Researcher: The target is the phosphoribosyltransferase domain-containing protein from Wolinella succinogenes.

Target sequence: MKCLLCGKWSWKVLCPSCLEWLKITPQKRDLGGLVVYSFYDFDEVRECLHSKYAPIGSKVMALLAQKAALYLASHRELKGLGLSGVALDDEPKEGYSHTAIIARAFKMAGIVPVIGALRATHSVKYAGKSLEFRHQNPRGFCFDGSKKIESAVLIDDLVTTGSTMLEAKKVLEREGVEVAFGLSLSDARGLVES

Starting minibinder: NEEFKKDVQKIYEQEADTLQKSVDIMNEYNEELEEDDEDDEDYVSEDILIDVQADQLMNAYEEQGGLPFGPATKEEKKELKRLGRKFLASQ

Predicted complex (target, then binder):
Amino acid sequence: MKCLLCGKWSWKVLCPSCLEWLKITPQKRDLGGLVVYSFYDFDEVRECLHSKYAPIGSKVMALLAQKAALYLASHRELKGLGLSGVALDDEPKEGYSHTAIIARAFKMAGIVPVIGALRATHSVKYAGKSLEFRHQNPRGFCFDGSKKIESAVLIDDLVTTGSTMLEAKKVLEREGVEVAFGLSLSDARGLVES
Amino acid sequence: NEEFKKDVQKIYEQEADTLQKSVDIMNEYNEELEEDDEDDEDYVSEDILIDVQADQLMNAYEEQGGLPFGPATKEEKKELKRLGRKFLASQ
């Protein structure tokens, strides 16, 4: 097969050279009531994140998430804190759920994934849309009340305005679930602010 | 170049606990997989471990005032990966 980033022939979806250039660069952003931690520079990882719309994206997401999760686990003591990983909609698409793959990887850090806890009732494509559009078109998250979660870590592949994570936080809090912080592979704040 | 190798050797020695944590965490995670299948997309390969350890060393180096102006060169990445493989072999 060919490497997703460089196009050279490779046994892997990301060749060794391209994978080693995707360096973990920890960042955080305060969304006004929710701190979100991210791991990759958006400009370097944007093509990899776009792969979620294709079948081969499952392996790409697994590779990125595994690097981020292993790095986090070796630098933070999160085991035993009762943290549940809640993806911002883990409904499978194209035969897999990219956010479920990410949530499962963060088990390495002591954040126990709770699959199916939060699902969107609306499929909204925010890419290329204004901030006004995002406020007017919420995801309509529905929480599965059968899931026992005391403290949630919100998980997604990308944070932009943060409106989606804040919406999910409100839904969980109404259900009595504390939201500790958010995790995303990357942060595209520059895309929105420019 | 010889300055970089000397500096990261010190970082390598200082970061032994962090490097060990990543090995232990990867092994524990892989052992808990239900299918016990290395082709499972949840399985974490040693290549991922070595890449993570290279990033651990580079980030620690940068925090101590090392490379202020850009990504690691190809030769620097090769040395960081050599140290990660050396650590793994010492297990």

Modeller: All structures here are computed, so every effect on binding is a prediction rather than a measurement.

Researcher: How does the binder fare with S22I/D42E/A72Y?

Modeller: It ranks far worse than the start. I22 keeps serine's contact with target L70 and adds S74, while Y72 only grazes the target. E42 retains a backbone hydrogen bond to target Q66, but binder positions 41 and 42 lose their salt bridges to target R104. No single substitution can be blamed.

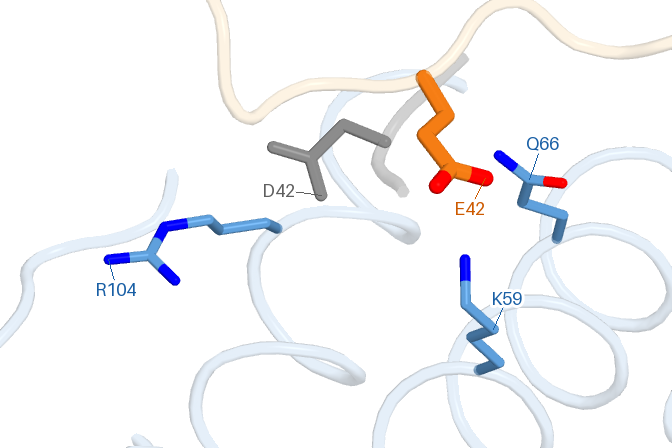
D42E near target K59, Q66 and R104, with the old side chain gray, the new one orange and target residues blue. Dashes in these pictures mark polar contacts in a single prediction; the discussion ignores those that don't recur across predictions.

Researcher: What about S22E/I25R/D55L?

Modeller: Far worse, with no reliable placement on the target. I25 had rested against target L70, A73 and M108, and D55 had bonded to target K67 and the I24 backbone. Putting charges on a hydrophobic patch while removing those polar links is a plausible cause.

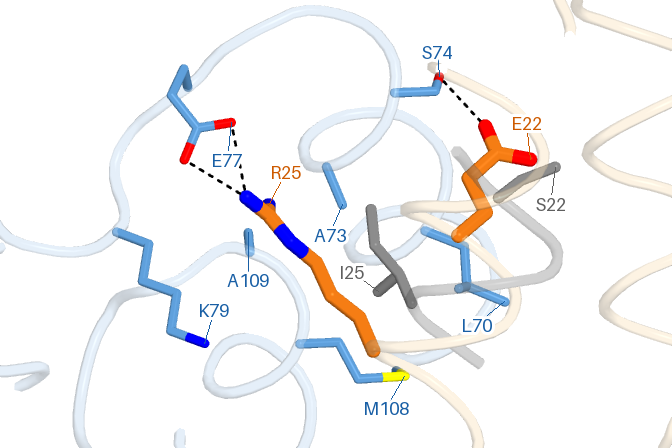
I25R and S22E with target residues including L70, A73 and M108.

Researcher: And I25M/V52W?

Modeller: This also ranks far worse, and its pose is uncertain. V52 had nestled among target K67, L70 and Y71, where tryptophan may be too bulky, though methionine could contribute too.

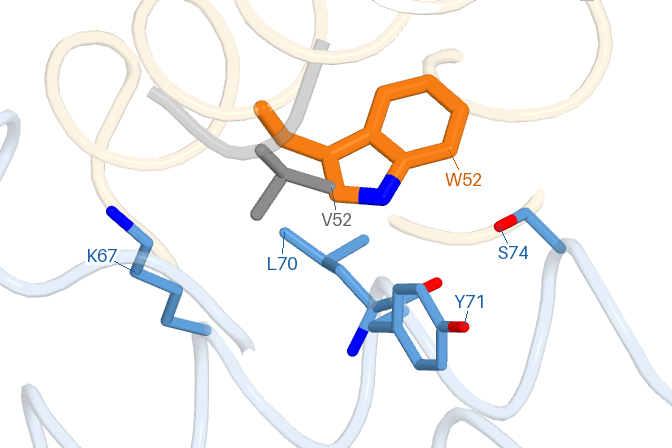
V52W beside target K67, L70, Y71 and S74.

Researcher: What does I25V/Q56I do?

Modeller: It ranks better and becomes the incumbent. The smaller V25 still reaches target L70, A73 and M108. I56 gives up glutamine's hydrogen bond to target S74 but stays against Y71 and H75, whose rings may suit a nonpolar neighbor. Either substitution could carry the gain.

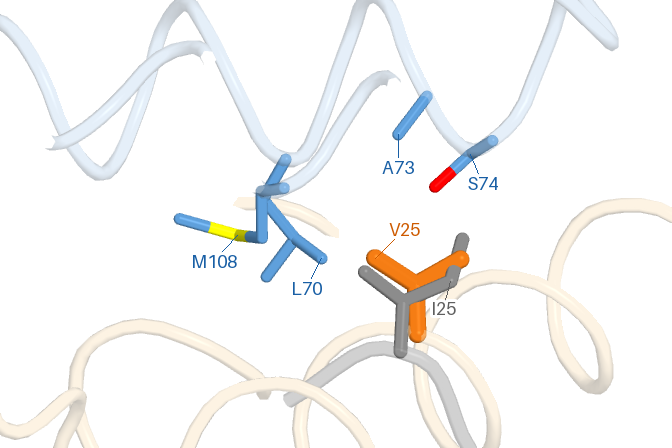
I25V among target L70, A73, S74 and M108.

Researcher: How about E41N/Y43S in the binder's loop?

Modeller: The ranking holds level, so the incumbent stays. N41 touches target R104 without glutamate's salt bridge, and both positions lose backbone hydrogen bonds to target Q66. Those links appear dispensable here.

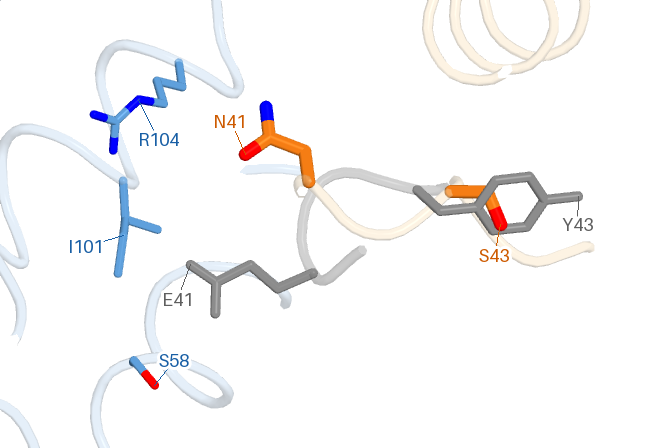
E41N and Y43S near target S58, I101 and R104.

Researcher: And Y43R/N59L/K78R?

Modeller: About the same, and it is not kept. L59 trades hydrogen bonds to target K23, Y71 and the I24 backbone for nonpolar contact with I24, P26 and Y71, perhaps an even exchange. R43 loses the backbone bond to target Q66, while R78 settles against target W21.

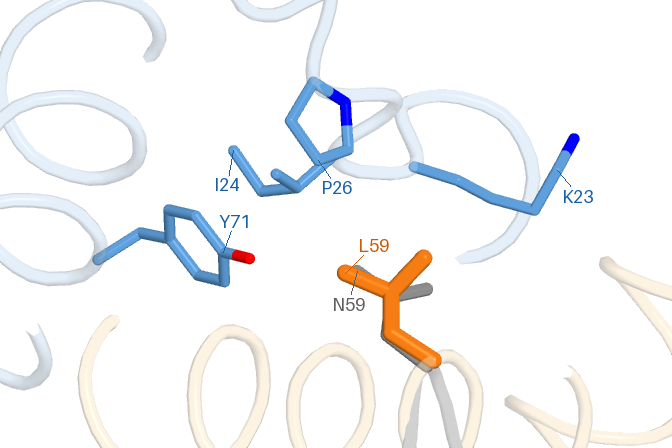
N59L among target K23, I24, P26 and Y71.

Researcher: What happens with D47S/A72P/K77L?

Modeller: This design ranks better, and all three carry forward. K77 had touched target K23 and paired with E44; L77 lies against target E20 instead. Binder K81 gains a salt bridge to that glutamate, and binder P71 meets target W21. P72 only brushes W21 but may stiffen the loop, while position 47 has no stable contact either way. The credit cannot be divided.

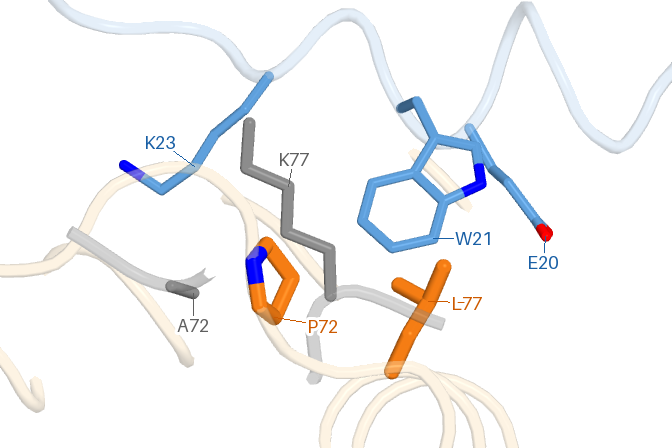
K77L and A72P near target E20, W21 and K23, with the old binder laid onto the new pose.

Researcher: What about E41S/V44Y/I48M?

Modeller: It roughly ties with the incumbent, which stays. Y44 keeps valine's contacts with target Q66 and M108, adding L70 and a hydrogen bond to the Q66 backbone. Losses may offset that: S41 drops the bonds to target Q66 and R104, and M48 retains only target K67.

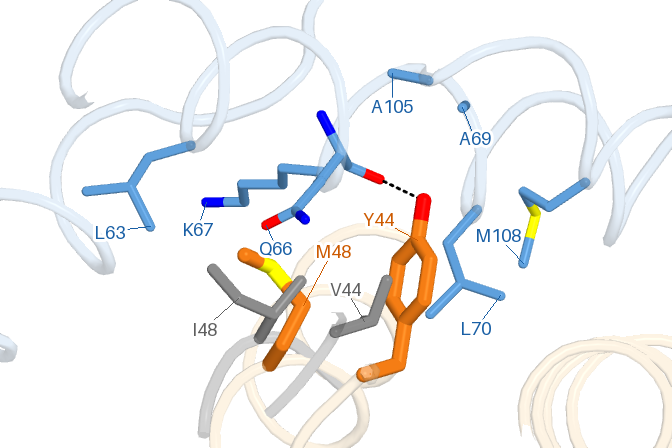
V44Y and I48M with target residues including Q66, K67, L70 and M108.

Researcher: And D51P/L77E?

Modeller: That ranks far worse. P51 removes a negative charge near target E20 and still touches it, but proline may distort the binder's second helix. E77 loses leucine's contact with target E20, possibly through repulsion.

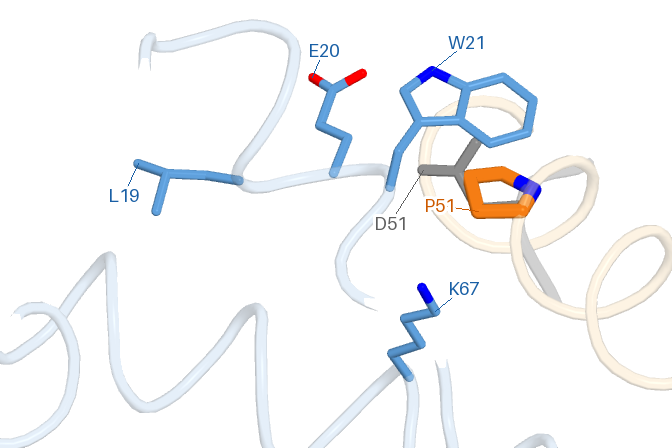
D51P beside target L19, E20, W21 and K67.

Researcher: How does V25I/L49A compare?

Modeller: Worse than the incumbent. I25 meets the same target residues as valine, and position 49 only skims target L70 before and after. Binder Y29 and E41 lose bonds to target R104, but the contacts at the substituted sites do not explain the result.

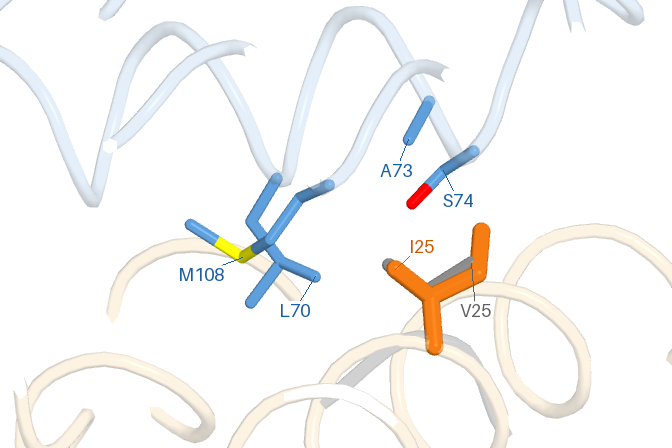
V25I among target L70, A73, S74 and M108.

Researcher: What comes of E28R/I56P/E62V?

Modeller: It ranks far worse, without a dependable pose. The substitutions remove the acidic partners of target K79 and K23, and put a helix breaker where I56 lay against target Y71 and H75. Any of these could matter.

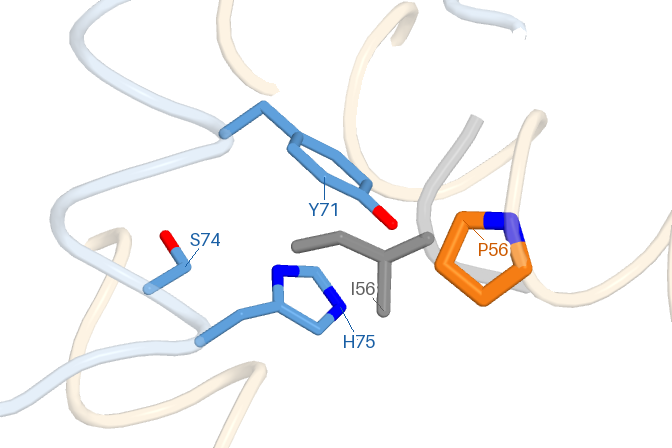
I56P beside target Y71, S74 and H75.

Researcher: And V52T/K81R?

Modeller: The rank is essentially unchanged, and neither is kept. Threonine, shaped much like valine, holds target L70 and Y71 but loses K67. R81 drops lysine's salt bridge to target E20, while binder S47 gains a hydrogen bond to target K12.

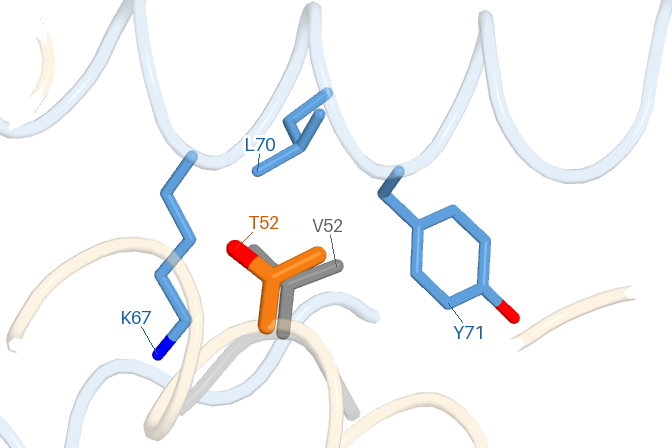
V52T beside target K67, L70 and Y71.

Researcher: What about M26R/D42E?

Modeller: It comes out about even, so the incumbent remains. R26 largely gives up methionine's contact with target L70, and binder positions 41 and 42 again lose their salt bridges to target R104. This suggests D42E alone does not explain the earlier fall with S22I/D42E/A72Y, although the background differs.

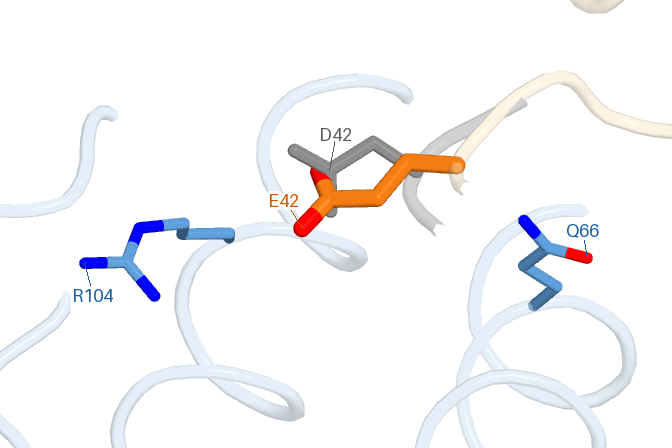
D42E near target Q66 and R104.

Researcher: How does K21E/P72F fare?

Modeller: It ranks worse. E21 still touches target S74, but a salt bridge with target E77 becomes a meeting of like charges. Repulsion is a likely contributor, though F72, which like proline only grazes target W21, may alter the loop.

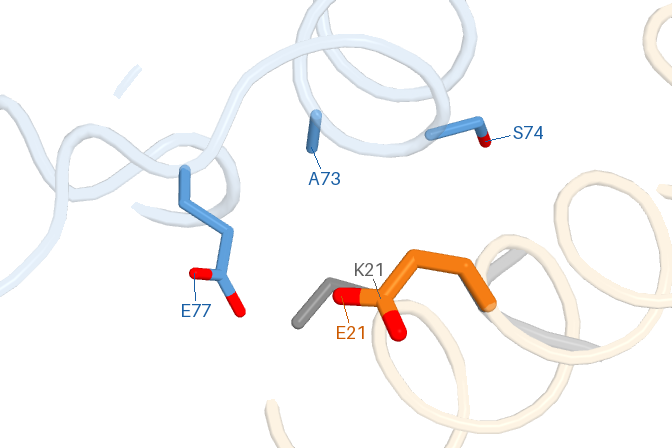
K21E near target A73, S74 and E77.

Researcher: And M58H/F69Q?

Modeller: The pair ranks better and gives the new incumbent. H58 keeps methionine's contact with target K23 and adds a hydrogen bond, which a ring nitrogen can accept from lysine. That may help, but Q69 could act indirectly, even though neither it nor phenylalanine steadily contacts the target.

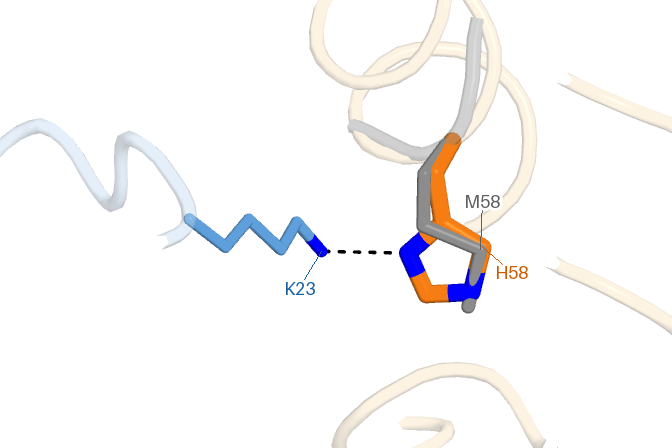
M58H beside target K23.

Researcher: What does E41F/L49F/E62D do?

Modeller: The design ranks far worse, and none of the new residues holds a stable contact. In the incumbent, E41 bonds to target S58 and Q66, L49 skims target L70, and E62 pairs with target K23. Aspartate may be too short to reach, and the bulky rings may shift the binder.

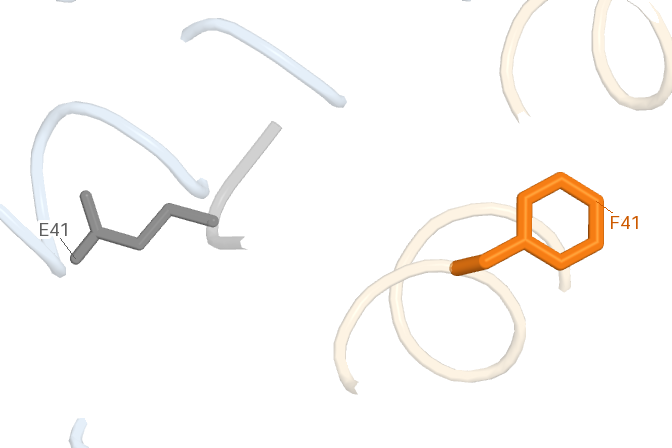
E41F with the old binder laid onto the new pose and no target residue close enough to draw.

Researcher: And T18Y/T73F?

Modeller: It ranks worse. Y18 keeps threonine's contact with target H75 but loses S74. F73 moves onto target W21, while binder L77 leaves that ring and binder H58 loses its hydrogen bond to target K23. The larger side chains may displace more useful contacts.

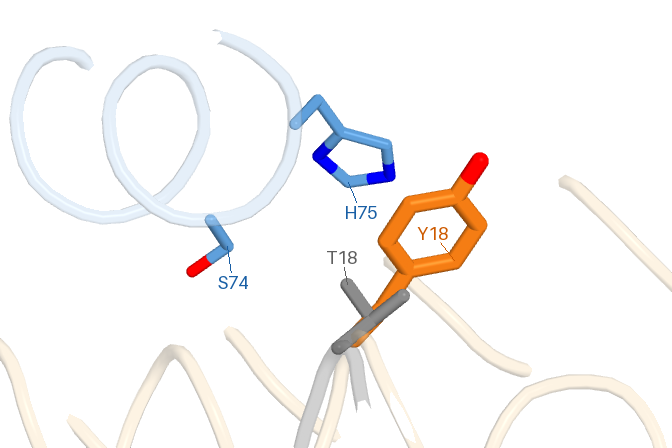
T18Y beside target S74 and H75.

Researcher: Which design is best overall?

Modeller: The one carrying I25V/D47S/Q56I/M58H/F69Q/A72P/K77L. It ranks far better than the start, and its interface is predicted with confidence.

Final sequence: NEEFKKDVQKIYEQEADTLQKSVDVMNEYNEELEEDDEDDEDYVSESILIDVQADILHNAYEEQGGLPQGPPTKEELKELKRLGRKFLASQ

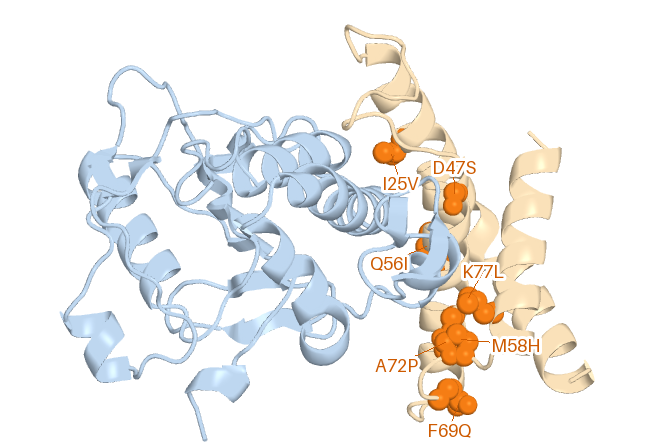
The final complex, with the target pale blue, the binder pale orange and side chains that differ from the start as orange spheres.

Researcher: What does this target want from a binder?

Modeller: The predictions favor compact nonpolar side chains at the center: binder V25 against target L70, A73 and M108, and binder V52 and I56 around target Y71, with threonine apparently tolerated at 52. They also favor binder L77 beside target E20 and W21.

Around that center they favor polar partners: binder H58 and E62 for target K23, binder D55 for target K67 and the I24 backbone, binder K21 for target E77, and binder E28 for target K79. Binder position 59 accepts asparagine or leucine, and loop positions 41 to 44 tolerate several changes.

They disfavor designs with proline at binder 51 or 56, acids at 21 or 77, charges at 22 and 25, or large aromatics at 18, 41, 49 or 52. Because substitutions come in groups, each preference remains an inference.